# A nanobody against a Marsarchaeota Rieske domain-containing protein

The target was a Rieske domain-containing protein from Candidatus Marsarchaeota group 2.

Target sequence: MLTWVRLCSLRELEDGKPKGFNVRGRDLVALRVGSMVYVCDRWCTHEQGDMGMGWVEGTVITCPDHGSQFDLAKGGKNVLGPDGEPAGSVADLHVFDVRVEGAEVNVDI

Starting nanobody, numbered sequentially along the chain: EVQLVESGGGLVQTGDSLRLSCAASGSTLGIAAAAWFRQAPGKQRELVARVDKDGSTKYADFAKVRFTISRDTAKQTVYLQMSSLRPEDTAVYYCAVKIAGTSYWGQGTQVTVSS

A model of the two together, with the target as the first chain:
């Protein structure tokens, strides 16, 4: 069942700085890139590395543990697997629908 | 404003060693974590090595034996020692650091390894 939940105020998100949240017991990461906000699961699909500690370049976030990369603007698509394995080597990172309404960021969990 | 400047790249032959340096400036906050990435033509920028705040390191499989990441916190400088270089190591090497949770990237330094 999909329901919209308030995640945070937009000003809590610094551009390019991933921030962790727990909403309804689910660990999430939000990333603001310019005017867009992306929200994904916190734990890497490879071996649960903390994406809140990921290396960010644009909309691509790299897991700090083994270097899996996910493009949040492409629905969390795995664009590089762990240790340089090909794209698609692990499951895509789950990305949630987001609405920014005024100064509030809402997520469809 | 945080700036990272990589140096030490160049054209070398198979079997040579290189030491890359990355000097960070523009912040009074310390580097929490540092990493080197590399990008060969037509490929994604991939993690080579990282060093965390506590000094622990992690390497991609291709780098484990031949490369060593280190840092000098007093100089705000990150290093990558590369040994036994091979043509497949040819890439632009990028330094990345985390300061207060934000990732900062250098401009890249070219490493070219001829056979």
């Amino acid at each position: 069942m999909l329901t919209w939940v308030r995640l945070c105020s937009l000003r809590e998100l610094e551009d390019g700085k991933p921030k962790g949240f727990n909403v309804r017991g689910r660990d999430l990461v939000a990333l603001r890139v310019g005017s867009m906000v992306y929200v994904c699961d916190r734990w890497c699909t490879h071996e649960q590395g903390d994406m809140g500690m990921g290396w960010v370049e644009g909309t691509v976030i790299t897991c700090p543990d083994h270097g899996s990369q996910f493009d949040l603007a492409k629905g969390g698509k795995n664009v590089l697997g762990p240790d340089g394995e090909p794209a698609g080597s692990v499951a895509d990172l789950h990305v949630f629908d987001v609405r920014v309404e005024g100064a509030e960021v809402n997520v469809d969990i | 404003e945080v700036q990272l400047v990589e140096s030490g790249g160049g054209l070398v032959q198979t079997g040579d060693s290189l030491r890359l340096s990355c000097a960070a400036s523009g912040s009074t906050l310390g580097i929490a974590a540092a990493a080197w990435f590399r990008q060969a033509p037509g490929k994604q920028r991939e993690l080579v090595a990282r060093v965390d705040k506590d000094g622990s390191t992690k390497y991609a499989d291709f780098a484990k034996v031949r490369f060593t990441i280190s840092r000098d916190t007093a100089k705000q400088t990150v290093y990558l020692q590369m040994s036994s270089l091979r043509p497949e190591d040819t890439a632009v090497y990028y330094c990345a650091v985390k300061i207060a949770g934000t990732s900062y990237w250098g401009q890249g330094t070219q490493v070219t390894v001829s056979s």

All structures and outcomes below were computed by a structure prediction model, and none has been tested experimentally.

## 1. A96F

The first variant, A96F, was predicted to be severely damaging. In the parent sequence, A96 of the nanobody's CDR3 lay against the indole ring of target W55, as did its A33, A35, F37, K98 and W105. With phenylalanine in place, the model could not position the nanobody with confidence. Small side chains can form the floor of a pocket for a large aromatic group, and the added ring probably filled space that the tryptophan needed.

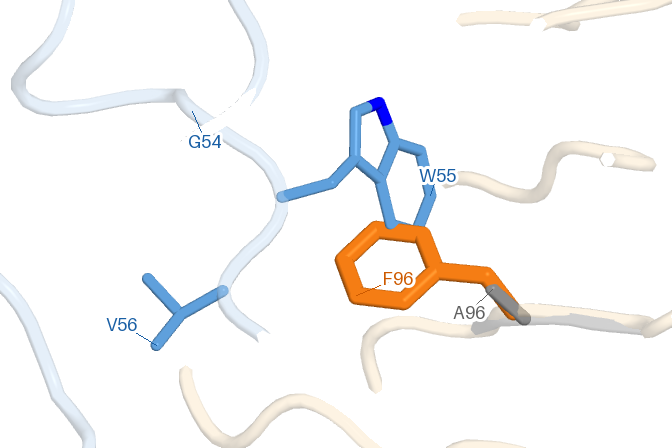
A96F laid onto the parent's pose near target G54, W55 and V56, with the old side chain in gray, the new one in orange and target residues in blue. Here and below, any dashes link polar atoms that lie close in one sampled model; the text goes by what most predictions agree on, which may be fewer bonds.

## 2. K58Y

K58Y scored far below the parent sequence. The lysine, in CDR2, had rested against target D65 and H66. Tyrosine kept the contact with H66 and formed a hydrogen bond to target D83, but no longer reached D65. The mutation also removed a positive charge from the neighbourhood of these aspartates, a loss for which the new hydrogen bond may have been poor compensation.

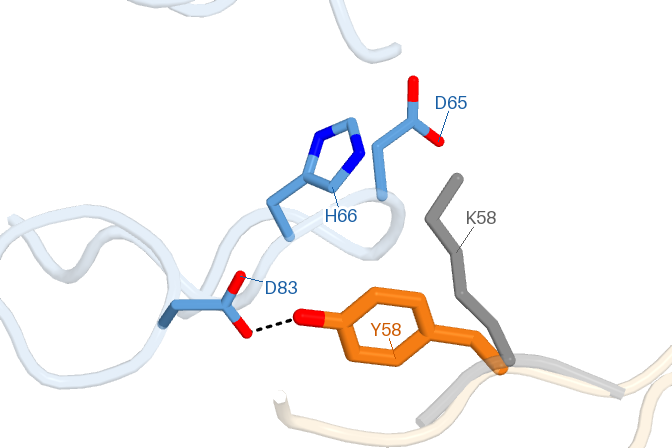
K58Y with target D65, H66 and D83.

## 3. K98D

Placing an aspartate in CDR3 with K98D was predicted to be highly damaging. K98 had hydrogen-bonded to the backbone of target M53 and G54 while lying along W55, whereas the variant had no reliable binding pose. Aspartate is much shorter than lysine, and its carboxylate cannot donate hydrogen bonds. It probably offered too little surface to the indole and put a negative charge where the target's backbone carbonyls called for a donor.

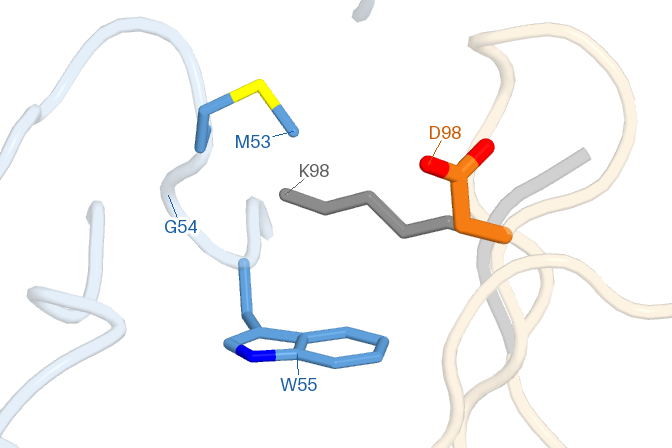
K98D laid onto the parent's pose beside target M53, G54 and W55.

## 4. K98Q

K98Q was predicted to be advantageous and became the new parent sequence. Glutamine reproduced the lysine's interactions, hydrogen-bonding to the backbone of target M53 and G54 and resting against W55. A positive charge was therefore not required here. The unchanged contacts did not explain the gain, although a neutral amide may be cheaper to withdraw from water than a charged amine.

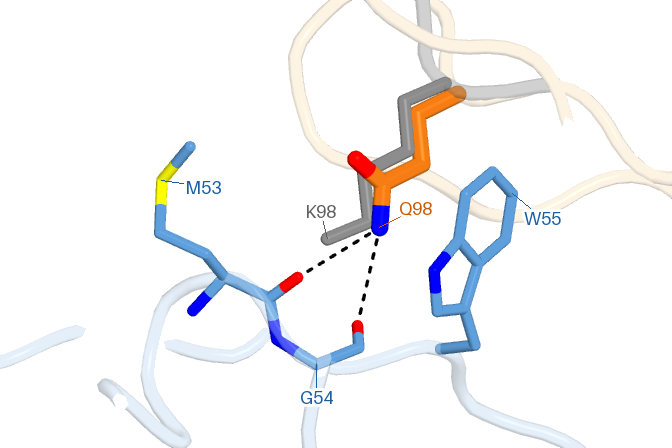
K98Q with target M53, G54 and W55.

## 5. K58T + S103Y

The double variant K58T + S103Y scored well below the parent sequence, which now carried Q98. K58 had been in contact with target D65, while S103, in CDR3, had touched target V56 and hydrogen-bonded to its backbone. After the change, no dependable arrangement of the complex emerged. Threonine removed reach and charge at position 58, and tyrosine carried the hydroxyl at position 103 far from its former place. Either mutation, or both, could have been responsible.

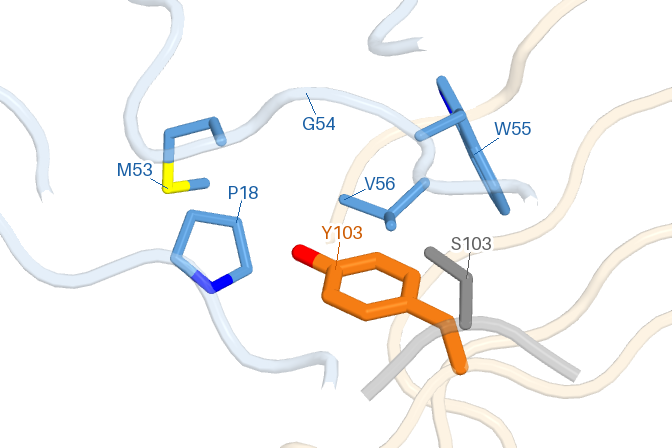
S103Y laid onto the parent's pose among target P18, M53, G54, W55 and V56.

## 6. S103A

For S103A, the prediction was one of severe damage. The hydrogen bond from S103 to the backbone of target V56 gave way to a complex whose geometry was uncertain. Alanine is serine without its hydroxyl, so crowding was an unlikely cause. The result suggested that this small polar group helped to fasten CDR3 to the edge of the target's strand.

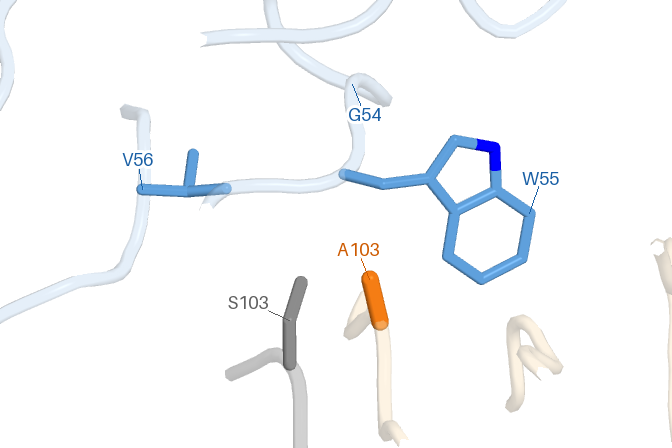
S103A near target G54, W55 and V56.

## 7. T28S + Q98A

Together, T28S + Q98A scored far below the parent sequence, and the nanobody could no longer be placed reliably. T28, in CDR1, had made no persistent contact with the target. Q98 had bonded to the backbone of target M53 and G54 and covered part of W55, roles that a methyl group is ill suited to fill. Q98A was thus the likelier cause, though this variant alone could not separate the two mutations.

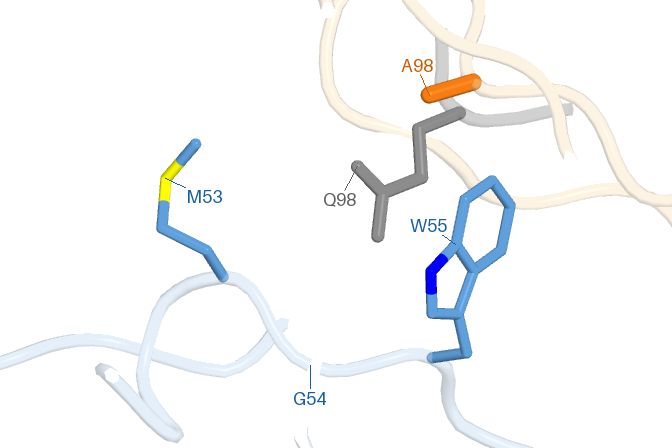
Q98A laid onto the parent's pose beside target M53, G54 and W55.

## 8. Q98F

Q98F was predicted to be strongly damaging. Where glutamine had engaged target M53, G54 and W55, phenylalanine left the binding mode unresolved. An aromatic ring might seem a natural partner for a tryptophan, but it is bulky and has no donor for the neighbouring backbone. Position 98 appeared to need a long, flexible side chain ending in a hydrogen-bond donor, a description met by both lysine and glutamine.

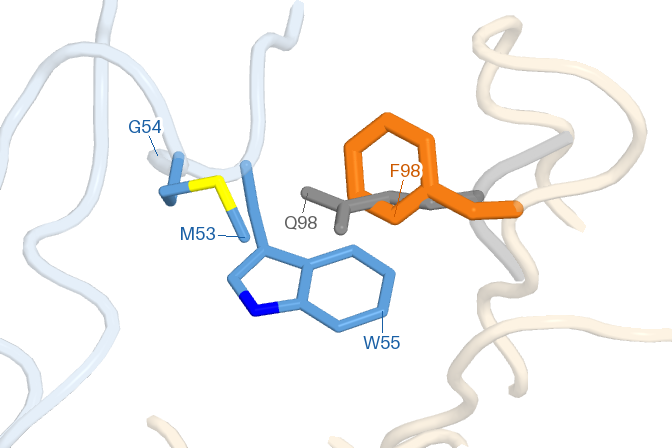
Q98F laid onto the parent's pose next to target M53, G54 and W55.

## 9. S103D

The S103D variant scored much below the parent sequence. Serine had bonded to the backbone of target V56, but with aspartate the model settled on no trustworthy complex. Polarity alone was evidently insufficient. A hydroxyl can both donate and accept hydrogen bonds, whereas a carboxylate only accepts them and would probably be repelled by an exposed backbone carbonyl.

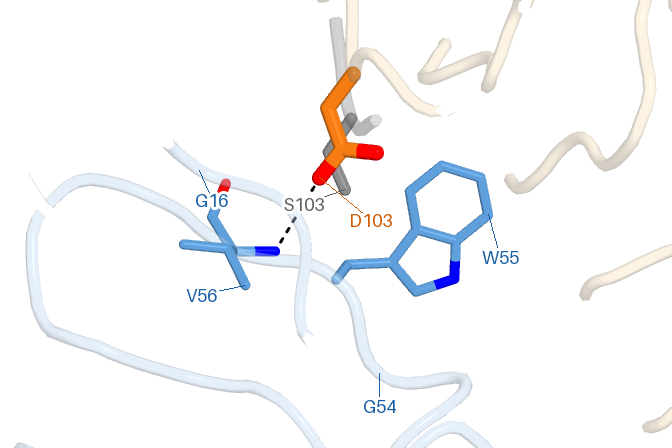
S103D with target G16, G54, W55 and V56.

## 10. K58Q

Substantial damage was predicted for K58Q. Glutamine stayed against target D65, as lysine had, and added a hydrogen bond to its backbone. Elsewhere, however, the backbone of nanobody D61 lost its hydrogen bond to target D83, and nanobody S103 lost its close fit against target V56. As with tyrosine, a neutral residue gained a hydrogen bond yet fared worse, which pointed to a role for positive charge beside this acidic patch.

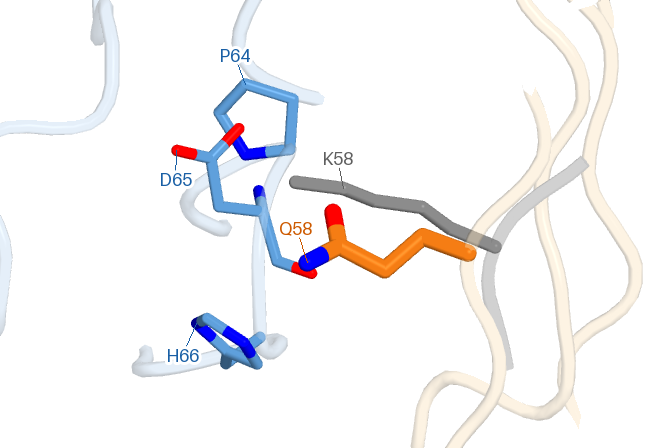
K58Q with target P64, D65 and H66.

## 11. S103R

S103R was predicted to be very damaging. The serine's contact and hydrogen bond with target V56 were replaced by an ill-defined pose. Arginine is a good donor, but its guanidinium group sits at the end of a long chain. It probably overshot a backbone partner that lay within reach of a short hydroxyl side chain.

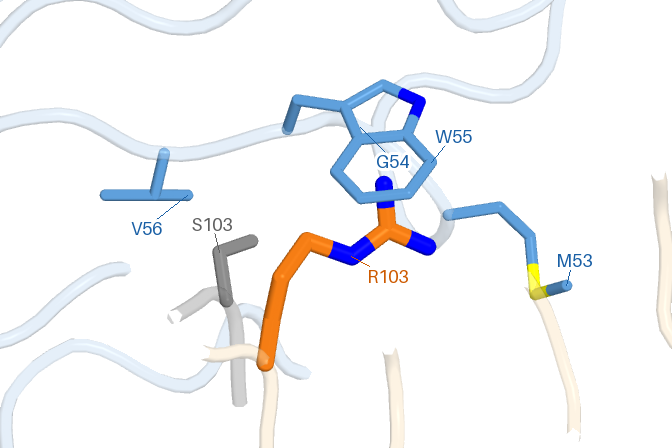
S103R laid onto the parent's pose near target M53, G54, W55 and V56.

## 12. S103G

With S103G, the design scored far below the parent sequence. Glycine had no side chain to take over the serine's interactions with target V56, and the position of the nanobody was uncertain. Extra flexibility in CDR3 may have contributed, but the simplest reading was the one suggested by alanine: a hydroxyl close to the main chain was missing.

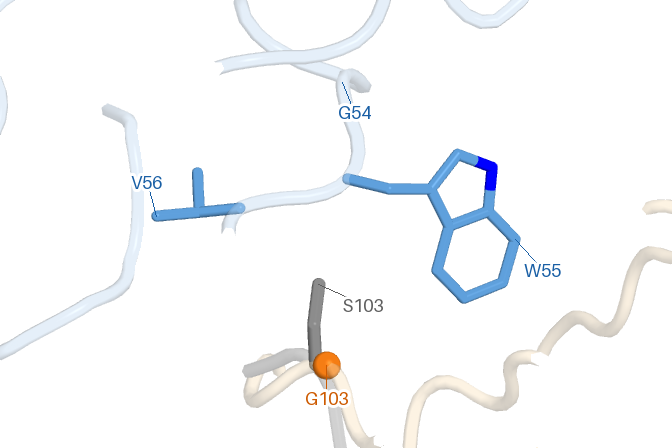
S103G near target G54, W55 and V56.

## 13. K58R + S103T

K58R + S103T scored above the parent sequence and was carried forward, together with Q98. Arginine kept the lysine's contact with target D65 and added hydrogen bonds to the backbone of D65 and to target H66. Threonine preserved both the serine's contact with target V56 and its hydrogen bond to that backbone. Nanobody W105, meanwhile, no longer lay against target W55.

Each mutation retained the feature that earlier variants had implicated: a positive charge at position 58 and a short hydroxyl side chain at position 103. Neither was tried alone, so the gain could be assigned only to the pair.

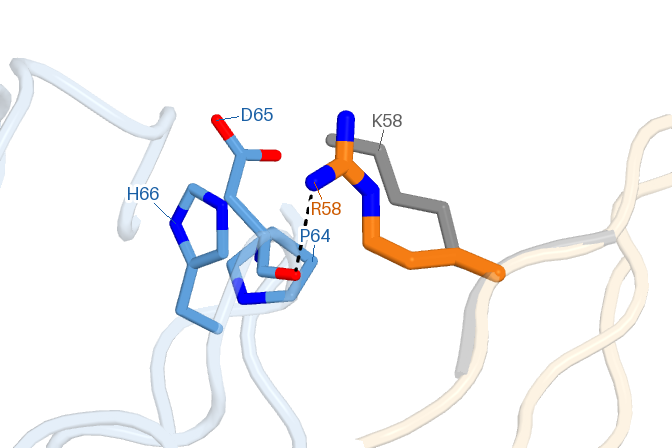
K58R with target P64, D65 and H66.

## 14. A32D

A32D was predicted to be tolerated, scoring about level with the parent sequence, and was not kept. Neither the alanine nor the aspartate at this CDR1 position made lasting contact with the target. Although its neighbour A33 touched target W55, residue 32 apparently lay far enough from the interface to take a charge without consequence.

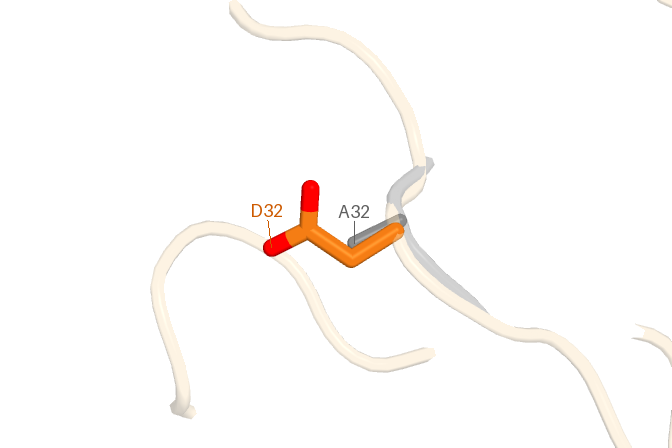
A32D, with no target residue close enough to be drawn.

## 15. T28S

On its own, T28S scored neither above nor below the parent sequence to any real extent, and T28 was retained. Serine, like threonine, had no regular partner on the target. This supported the inference that Q98A had caused the damage in variant 7, although the parent sequence had changed in the meantime.

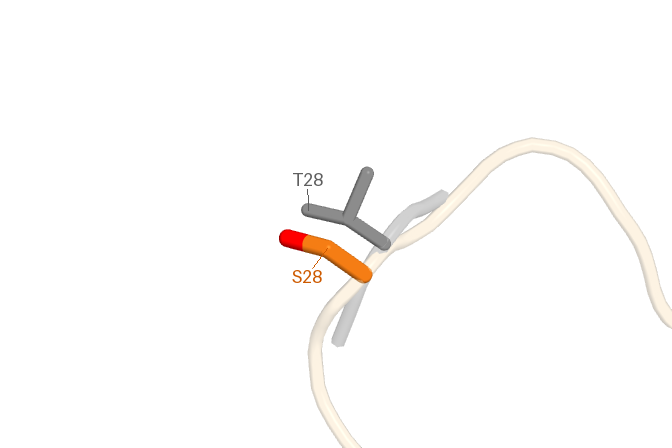
T28S, with no target residue near enough to be shown.

## 16. R50S

The CDR2 mutation R50S was predicted to be advantageous and was adopted. R50 had formed a salt bridge with target D65, lain against target P64 and hydrogen-bonded to the proline's backbone. Serine only grazed target W55 and P64. Nanobody R58 also lost its hydrogen bonds to target H66 and the D65 backbone, though in the resulting complex it formed a salt bridge with D65.

These losses did not account for the improvement. Possibly the bulky R50 had been cramped near W55, or one arginine beside D65 served better than two.

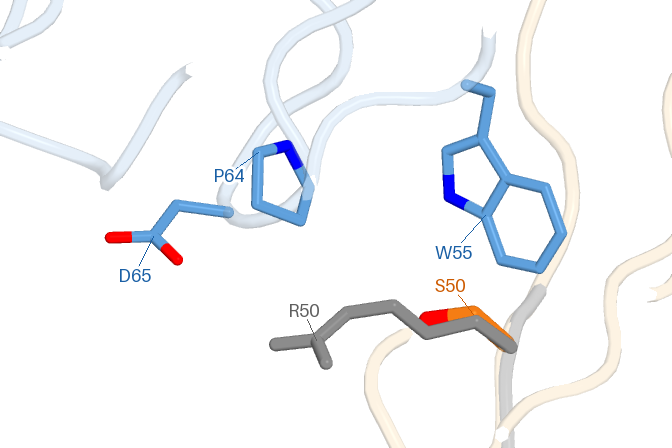
R50S with target W55, P64 and D65.

## The final design and what the target favors

The best design carried R50S + K58R + K98Q + S103T. It scored far above the starting nanobody, and its interface was predicted with confidence.

Final sequence: EVQLVESGGGLVQTGDSLRLSCAASGSTLGIAAAAWFRQAPGKQRELVASVDKDGSTRYADFAKVRFTISRDTAKQTVYLQMSSLRPEDTAVYYCAVQIAGTTYWGQGTQVTVSS

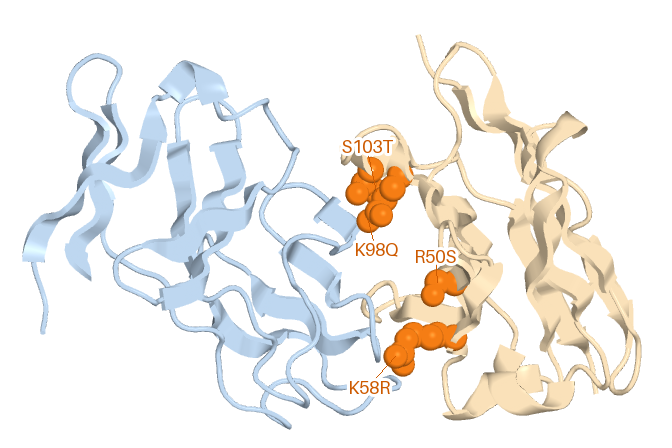
The whole final complex, with the target in pale blue, the nanobody in pale orange and the side chains that differ from the start as orange spheres.

The predictions favored a binder built around target W55, which was enclosed by nanobody A33, A35, F37, A96 and Q98. Alanine at position 96 appeared to leave the room that the indole needed. Position 98 favored a long hydrogen-bond donor for the backbone of target M53 and G54, with glutamine preferred to lysine. Position 103 favored serine or threonine, whose hydroxyl could reach the backbone of target V56.

At the acidic loop containing target D65, the predictions favored a long, positively charged side chain at position 58, and serine over arginine at position 50. The remaining contacts came from positions that were never varied. Nanobody R45 paired with target E57 and Q69, W105 with V56 and E57, Q44 with L80, L47 with G67, D61 with D83, and A100 with K17.

The predictions disfavored a bulky ring at position 96, a short, acidic or aromatic residue at 98, a neutral residue at 58, and anything at 103 that lacked a hydroxyl near the main chain. The changes tried at positions 28 and 32, away from the target, made little difference.